# Mutating an antibody Fv against a MoaD/ThiS family protein

The target, a MoaD/ThiS family protein from Aerophobetes bacterium: MKVKVQLRLLKVNDDVEIELKESSTIRHLLEKLVSIYGDDLKKLIYSTRQRFGVMAIVNGERSKLDQKLKHKDELLLILPVVGG

The starting Fv: VH: QVHLQQSGAELMKPGASVKISCKATGYTFTDGILEWVKQRPGHGLEWLGEILPQIGFSHYNEKFKGKATFTTDTSSNTAYMQLSSLTSEDSAVYYCSRFDDSAGEYYWGQGTSVTVSS VL: DIVMTQATPSIPVTPGESVSISCRSNKSLEDEPFYSDLYWFLQRPGQSPRLLIFRVSDRGSGVPDRFSGSGSGTAFTLRISRVEAADVGIYFCLQTDPVQATFGAGTKLELK

Predicted complex (target, then binder):
């Protein structure tokens, strides 16, 4: 399945389409994005808490890590606190 | 100094709607999440949800979807919460709040009392 | 959904003694890469909540070091050493995760 991802993070600002296995979760997507964007994204995800780190919005709804994705889902990954 | 100033107490009739405000000063209003919290005697604190003024995104506690609506006016640094179809269960004190991780501060408005009576 | 339980609704204390207040979740708060965060607040009558602890163990700004937080997984503790009269009030834990925030029901601290 394929999903569209808008990355609006400090050093990682991109629009991409990502191919995932069926029944993939947001956790699986984040792991794949870390493999593509490297340490810049990994440090944002692992060094910040959800409320003050990366926010995942799927089809206009905030999501949990274990939420399963569907073909053609649209995701926004954003930092809610730009300065910190 | 960060400050969250809420609008005054409201006395409402059942079935009406009310909109309360939270004016923010002392920080960049579009930077970070602002939250709404409900407090009733005997029911403790309930998180209603959050708004990210940066993009106008709101996320609601599922229990309060359709009851509460969050908006902002970034030109006045003010957040709003509207409660619809008021019942006695909506009688509570409502807070706006914001956590600032770097400052180690959790800022709370002074609270807005909403009383729904016939 | 995450449920936060404070099993003890009220604790009587004598000034100068130490007290521990417990908060438990039904699910672990330590999932990677998304952390849940755990806070402790004091609310005195007629006042807004005041932050004591964030990130399980970090003291809020201006909070005395006689307040300390600890715990992991599903079990969390606020410890208050040398309790003072000003510490009377209701203590709440709060957890946050990506989609919700949940308060404990509170533990009232009372002087004997």
């Amino acid at each position: 399945m394929k999903v569209k991802v808008q990355l609006r993070l400090l050093k990682v600002n991109d629009d991409v389409e990502i191919e995932l296995k069926e029944s993939s979760t947001i956790r699986h997507l984040l792991e794949k994005l870390v493999s593509i964007y490297g340490d810049d994204l990994k440090k944002l995800i692992y060094s910040t808490r959800q409320r003050f780190g990366v926010m995942a919005i799927v089809n206009g709804e905030r999501s949990k890590l274990d939420q399963k994705l569907k073909h053609k889902d649209e995701l926004l990954l954003i930092l809610p606190v730009v300065g910190g | 100094q960060v400050h969250l100033q809420q609008s005054g107490a409201e006395l409402m009739k059942p079935g009406a709607s009310v909109k309360i405000s939270c004016k923010a000063t002392g920080y960049t209003f579009t930077d970070g999440i602002l939250e709404w919290v409900k407090q009733r005697p005997g029911h403790g604190l309930e998180w209603l949800g959050e708004i990210l003024p940066q993009i106008g995104f709101s996320h609601y506690n599922e229990k309060f979807k359709g009851k509460a609506t969050f908006t902002t006016d970034t030109s006045s640094n003010t957040a709003y919460m509207q409660l619809s179809s008021l019942t006695s269960e909506d009688s509570a004190v409502y807070y706006c709040s914001r956590f600032d991780d770097s400052a180690g501060e959790y800022y709370w408005g002074q609270g807005t009392s909403v009383t729904v009576s016939s | 959904d995450i449920v936060m339980t404070q099993a003890t609704p009220s604790i009587p204390v004598t000034p100068g003694e130490s007290v521990s207040i417990s908060c438990r979740s039904n699910k672990s708060l330590e999932d990677e890469p998304f952390y849940s965060d755990l806070y402790w607040f004091l609310q005195r009558p007629g006042q807004s909540p005041r932050l004591l602890i964030f990130r399980v163990s970090d003291r809020g700004s201006g909070v005395p070091d006689r307040f300390s937080g600890s715990g992991s997984g599903t079990a969390f503790t606020l410890r208050i050493s040398r309790v003072e009269a000003a510490d009377v009030g209701i203590y709440f834990c709060l957890q946050t995760d990506p989609v919700q925030a949940t308060f404990g029901a509170g533990t009232k601290l009372e002087l004997k």

Let us begin with the site, which combined a hydrophobic patch (F52, M55, I57, I78, P80, V81, V82) with a basic stretch (R49, R51, R62) and nearby helical residues (R27, L30, Y46). The heavy chain covered most of the patch, the light chain reached the helices, and both met the arginines. None of these antibodies was made or assayed; every structure and binding effect is a prediction.

Binder residues carry H: or L: for the heavy or light chain, and target residues have no prefix. Numbering is sequential along each chain, with no antibody scheme applied. Each round was compared with the template, the best design up to that point.

## Round 1: L:Y35->A

L:Y35->A left the modelled interaction about the same, and the template was retained. The CDR-L1 tyrosine had rested against R49, while alanine touched T48 instead. The ring seemed dispensable here.

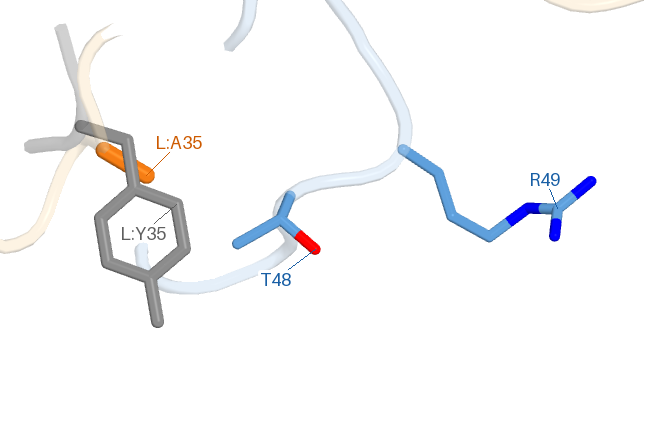
L:Y35->A beside T48 and R49, with the old side chain gray, the new one orange and target residues blue. Only one of the repeated predictions is pictured each time, with dashes for its possible hydrogen bonds; the text follows the consensus of the predictions, so the two can differ.

## Round 2: L:E32->Y

The calculation disfavored L:E32->Y, so it was dropped. This CDR-L1 glutamate had hydrogen-bonded to R27 through its backbone, but tyrosine found no lasting partner. The salt bridge from H:K65 to E61 also disappeared. Since the local bond used the backbone, the substitution may have acted by shifting the loop.

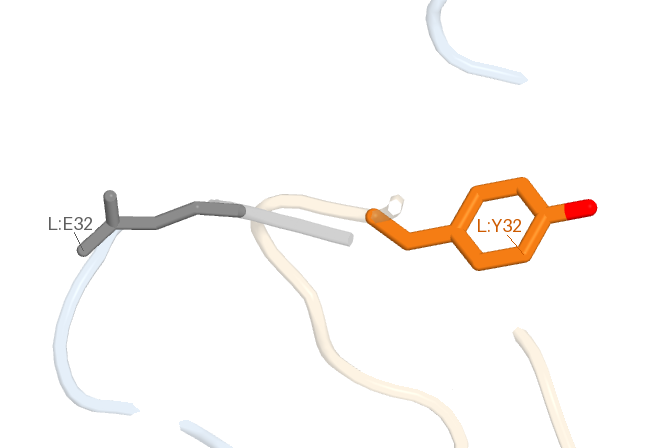
L:E32->Y, with the old binder laid onto the new pose and no target residue near enough to draw.

## Round 3: H:R98->V

With H:R98->V the modelled interaction got stronger, and this became the template. Neither residue, at the base of CDR-H3, touched the target consistently. Elsewhere, H:Y27 gained contact with V82, H:E35 met F52, and H:D31 traded its hydrogen bond to V82 for a backbone bond with V81. The H:H59 contact with R62 and the H:K65 bridge to E61 were lost. The benefit was probably indirect, with a compact, neutral side chain letting the neighboring loops settle differently.

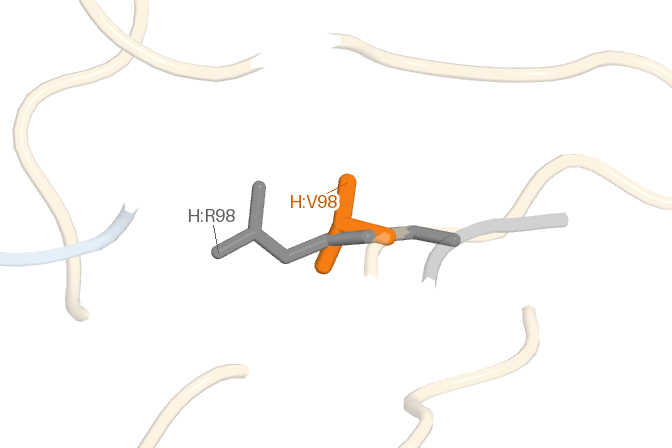
H:R98->V, with no target residue close enough to be shown.

## Round 4: H:F57->E + L:D37->F

H:F57->E + L:D37->F was strongly disfavored by the calculation and was discarded. H:F57, in CDR-H2, had lain across M55, I57, E61 and R62, while L:D37, in CDR-L1, had touched Q50. The variant could not be placed reliably, so its contacts were unknown. Putting a charge against hydrophobic residues could be costly, as could removing an acid near the basic stretch, but the effects could not be separated.

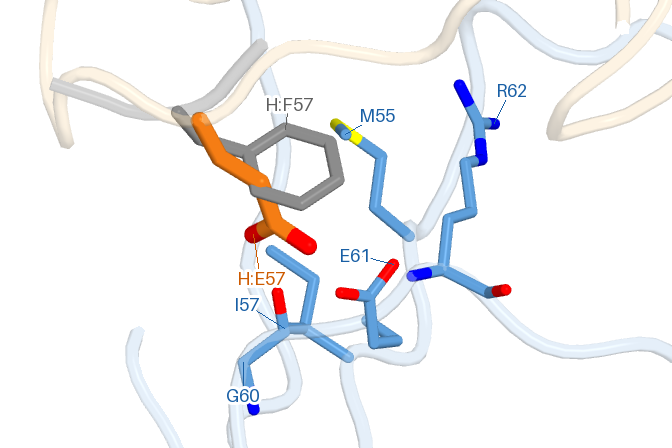
H:F57->E near M55, I57, E61 and R62, with the variant laid onto the earlier design's pose.

## Round 5: H:I33->L

The calculation favored H:I33->L, which joined H:R98->V in the template. Both isomers, in CDR-H1, nestled against F52, M55 and P80. H:Y106 now reached F52 and L:F34 reached Y46, although L:P33 left L65. Leucine branches farther from the backbone than isoleucine, and that shape may have suited the same hydrophobic surface better.

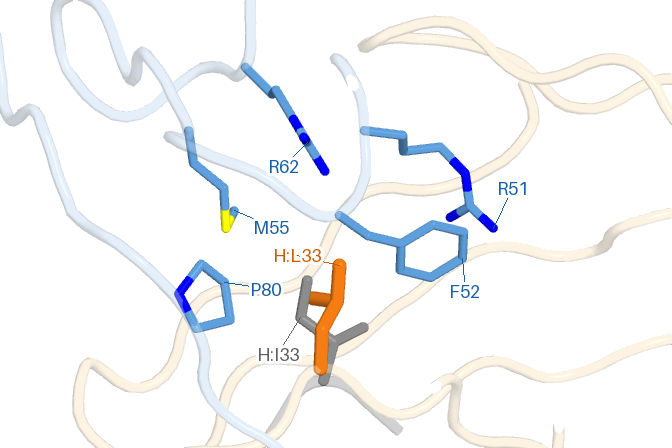
H:I33->L among R51, F52, M55, R62 and P80.

## Round 6: H:Y106->L

H:Y106->L made the modelled interaction much weaker and was not kept. The CDR-H3 tyrosine had leaned on F52, which leucine only grazed. H:G32 also lost its backbone bond with V81, and H:Q54 left I78. Hydrophobicity alone seemed insufficient; the position probably needed the ring's reach and flat face.

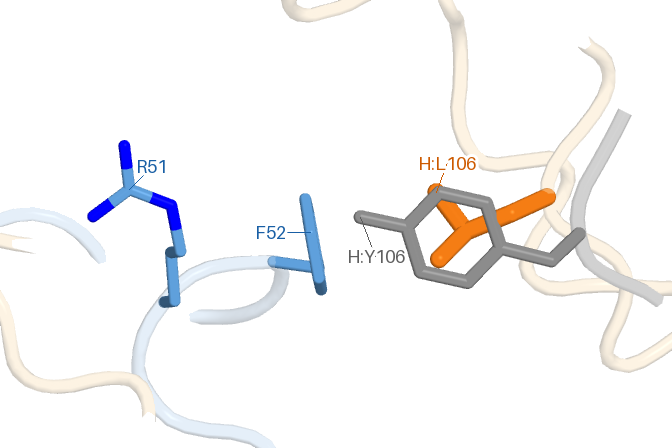
H:Y106->L next to R51 and F52.

## Round 7: H:D100->L

H:D100->L was heavily disfavored by the calculation, leaving the template unchanged. The CDR-H3 aspartate had touched V82. Leucine might look like a natural partner for valine, yet it made no persistent contact, and H:Y27, H:G32 and H:L33 lost their holds on V82, V81 and P80, respectively. The aspartate may have supported the loop arrangement that received this segment.

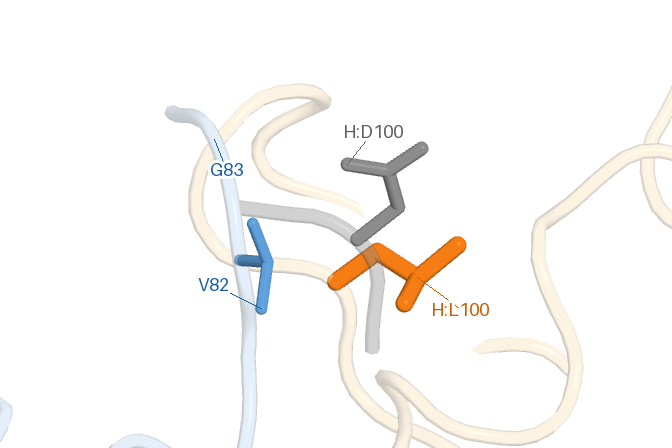
H:D100->L beside V82 and G83.

## Round 8: L:R55->D

The calculation was essentially indifferent to L:R55->D, and the template stood. In the template this CDR-L2 arginine had no regular partner on the target. Aspartate touched and hydrogen-bonded to T48, but the H:E35 salt bridge with R51 disappeared. The gain and the loss may have cancelled.

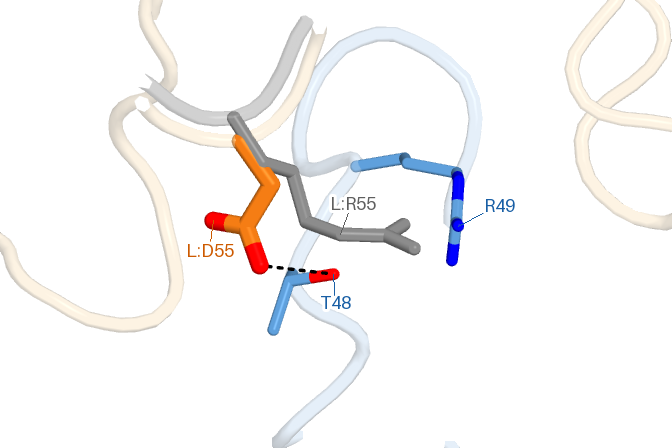
L:R55->D near T48 and R49.

## Round 9: H:F99->P

After H:F99->P the modelled interaction was far weaker, and the mutation was set aside. Proline still touched F52, as the CDR-H3 phenylalanine had. However, H:E35 and H:Y106 both came away from F52, and the backbone bond between H:G32 and V81 broke. Proline's smaller ring and constrained backbone plausibly disturbed the surrounding pocket.

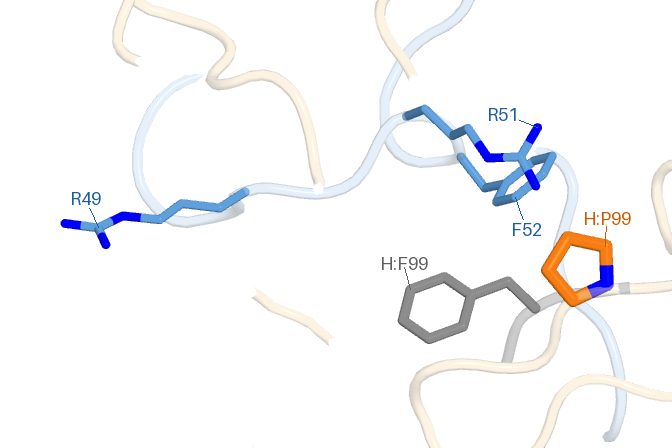
H:F99->P alongside R49, R51 and F52.

## Round 10: L:Y35->A + L:D37->E

L:Y35->A + L:D37->E was favored by the calculation, and both mutations entered the template. The old CDR-L1 residues had only brushed R49 and, for the tyrosine, Q50. Now both touched Q50, L:A35 formed a backbone hydrogen bond with Y46, and L:E37 bonded to the backbone of R51. H:L52 also gained contact with M55.

Removing the ring may have let the loop approach while the longer acid reached farther. The alanine alone had been neutral on an earlier template, but the glutamate was never tried alone, so the credit belonged to the pair.

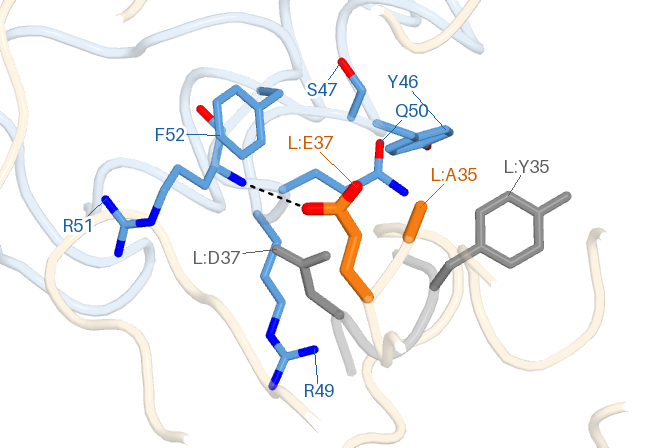
L:Y35->A + L:D37->E facing Y46, R49, Q50, R51 and F52.

## Round 11: L:T96->S

L:T96->S weakened the modelled interaction, so threonine stayed. This CDR-L3 residue had sat against R51, whereas serine hydrogen-bonded to it. H:I55 gained I78, while H:L52 lost M55. The new bond apparently did not make up for the packing that threonine's methyl group offered.

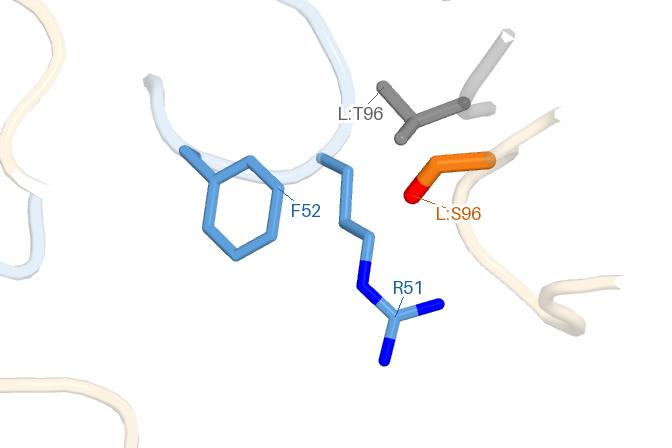
L:T96->S close to R51 and F52.

## Round 12: H:E50->D

The calculation disfavored H:E50->D, and it was not carried forward. The CDR-H2 glutamate had formed salt bridges with both R51 and R62, but aspartate kept only R62. Contacts gathered around G60 and R62, while H:F57 slipped off M55. The shorter acid probably could not span the arginines.

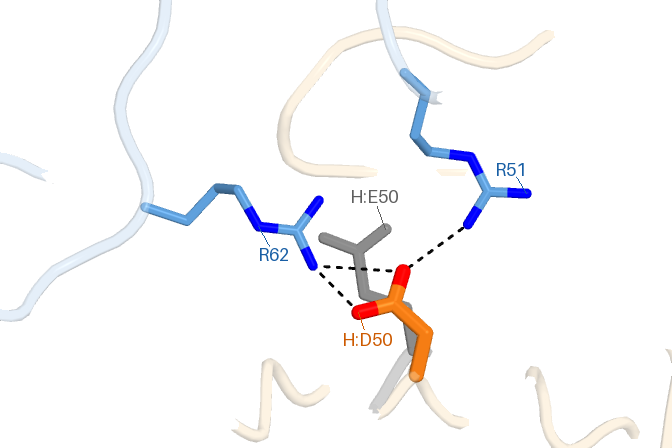
H:E50->D with R51 and R62.

## Round 13: H:E50->H

H:E50->H was sharply disfavored by the calculation, and glutamate remained. No trustworthy binding arrangement emerged, so histidine's contacts could not be read. Taken with the aspartate result, this suggested that bridging R51 and R62 required both negative charge and sufficient length.

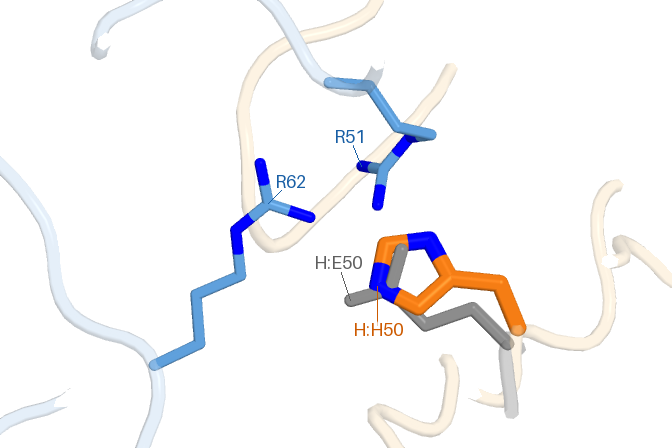
H:E50->H near R51 and R62, with the variant superimposed on the earlier design's pose.

## Round 14: H:G32->M

The modelled interaction became much weaker with H:G32->M, which was discarded. The CDR-H1 glycine had shared a backbone hydrogen bond with V81, a residue methionine scarcely reached. H:Y27 and H:V98 lost V82, and H:L33 lost P80, despite new contacts from H:D31 to V81 and H:I55 to I78. A bulky side chain probably prevented the close approach of the backbones.

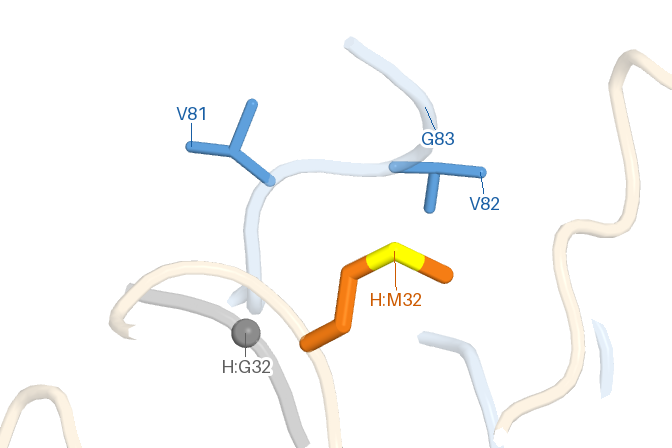
H:G32->M beside V81, V82 and G83.

## Round 15: H:I55->L

H:I55->L was strongly disfavored by the calculation, and the template held. The CDR-H2 isoleucine had touched L76; leucine kept that contact and added I78, while H:L52 lost M55. These modest changes did not explain so large an effect. The same swap had helped at H:33, so its value depended on position.

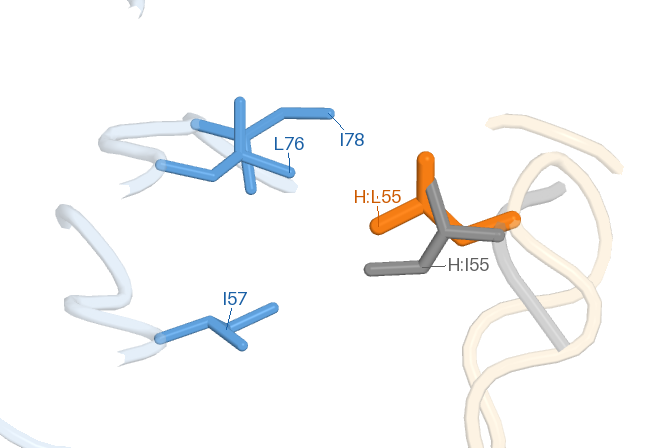
H:I55->L near I57, L76 and I78.

## Round 16: L:L29->Y

With L:L29->Y the modelled interaction got weaker, so leucine was retained. Its backbone, in CDR-L1, had hydrogen-bonded to R49, whereas tyrosine did not consistently engage the target. L:D31 also lost its salt bridge with R27, and H:L52 left M55. The larger ring may have displaced the loop.

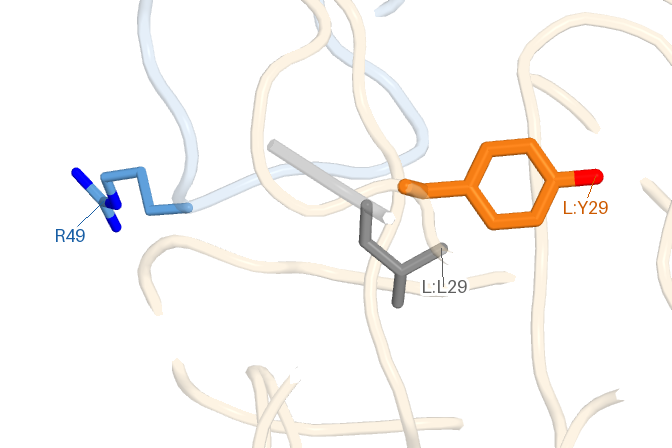
L:L29->Y next to R49.

## The resulting design

The best design overall came from round 10 and carried H:I33->L + H:R98->V + L:Y35->A + L:D37->E. The calculation favored it over the starting Fv by a wide margin, although confidence in its predicted interface was only moderate.

Its sequence: VH: QVHLQQSGAELMKPGASVKISCKATGYTFTDGLLEWVKQRPGHGLEWLGEILPQIGFSHYNEKFKGKATFTTDTSSNTAYMQLSSLTSEDSAVYYCSVFDDSAGEYYWGQGTSVTVSS VL: DIVMTQATPSIPVTPGESVSISCRSNKSLEDEPFASELYWFLQRPGQSPRLLIFRVSDRGSGVPDRFSGSGSGTAFTLRISRVEAADVGIYFCLQTDPVQATFGAGTKLELK

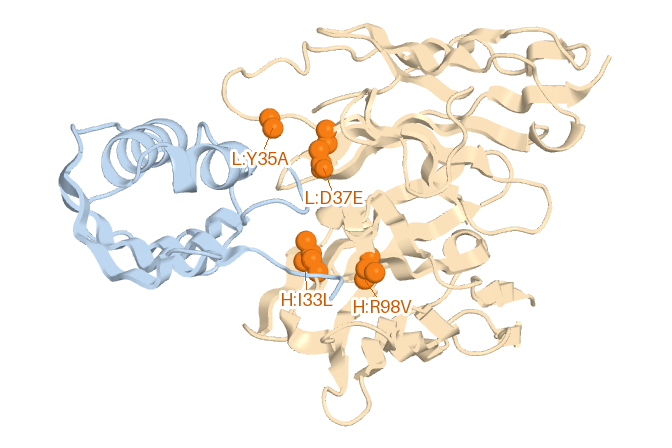
The whole final complex, with the target pale blue, the binder pale orange and side chains that differ from the start as orange spheres.

## What the target wanted

So what should we take away? On the hydrophobic patch, the predictions favored well-fitted nonpolar side chains: aromatic H:F99 and H:Y106 against F52, leucine at H:33 against F52, M55 and P80, and isoleucine at H:55 beside L76. H:F57 covered M55 and I57, though its contribution was never isolated. Around V81 and V82, they favored glycine at H:32, valine at H:98 and aspartate at H:100.

Along the basic stretch, the predictions favored glutamate at H:50, long enough to bridge R51 and R62, and threonine at L:96 against R51. In CDR-L1, they preferred L:A35 together with L:E37, hydrogen-bonded to the target's backbone, while L:D31 paired with R27 and R49.

They argued against shortening or neutralizing H:E50, replacing the CDR-H3 aromatics with leucine or proline, adding bulk at H:32 or H:100, and putting tyrosine at L:29 or L:32. Above all, they favored keeping the surrounding contacts intact, since an extra local contact did not by itself strengthen predicted binding.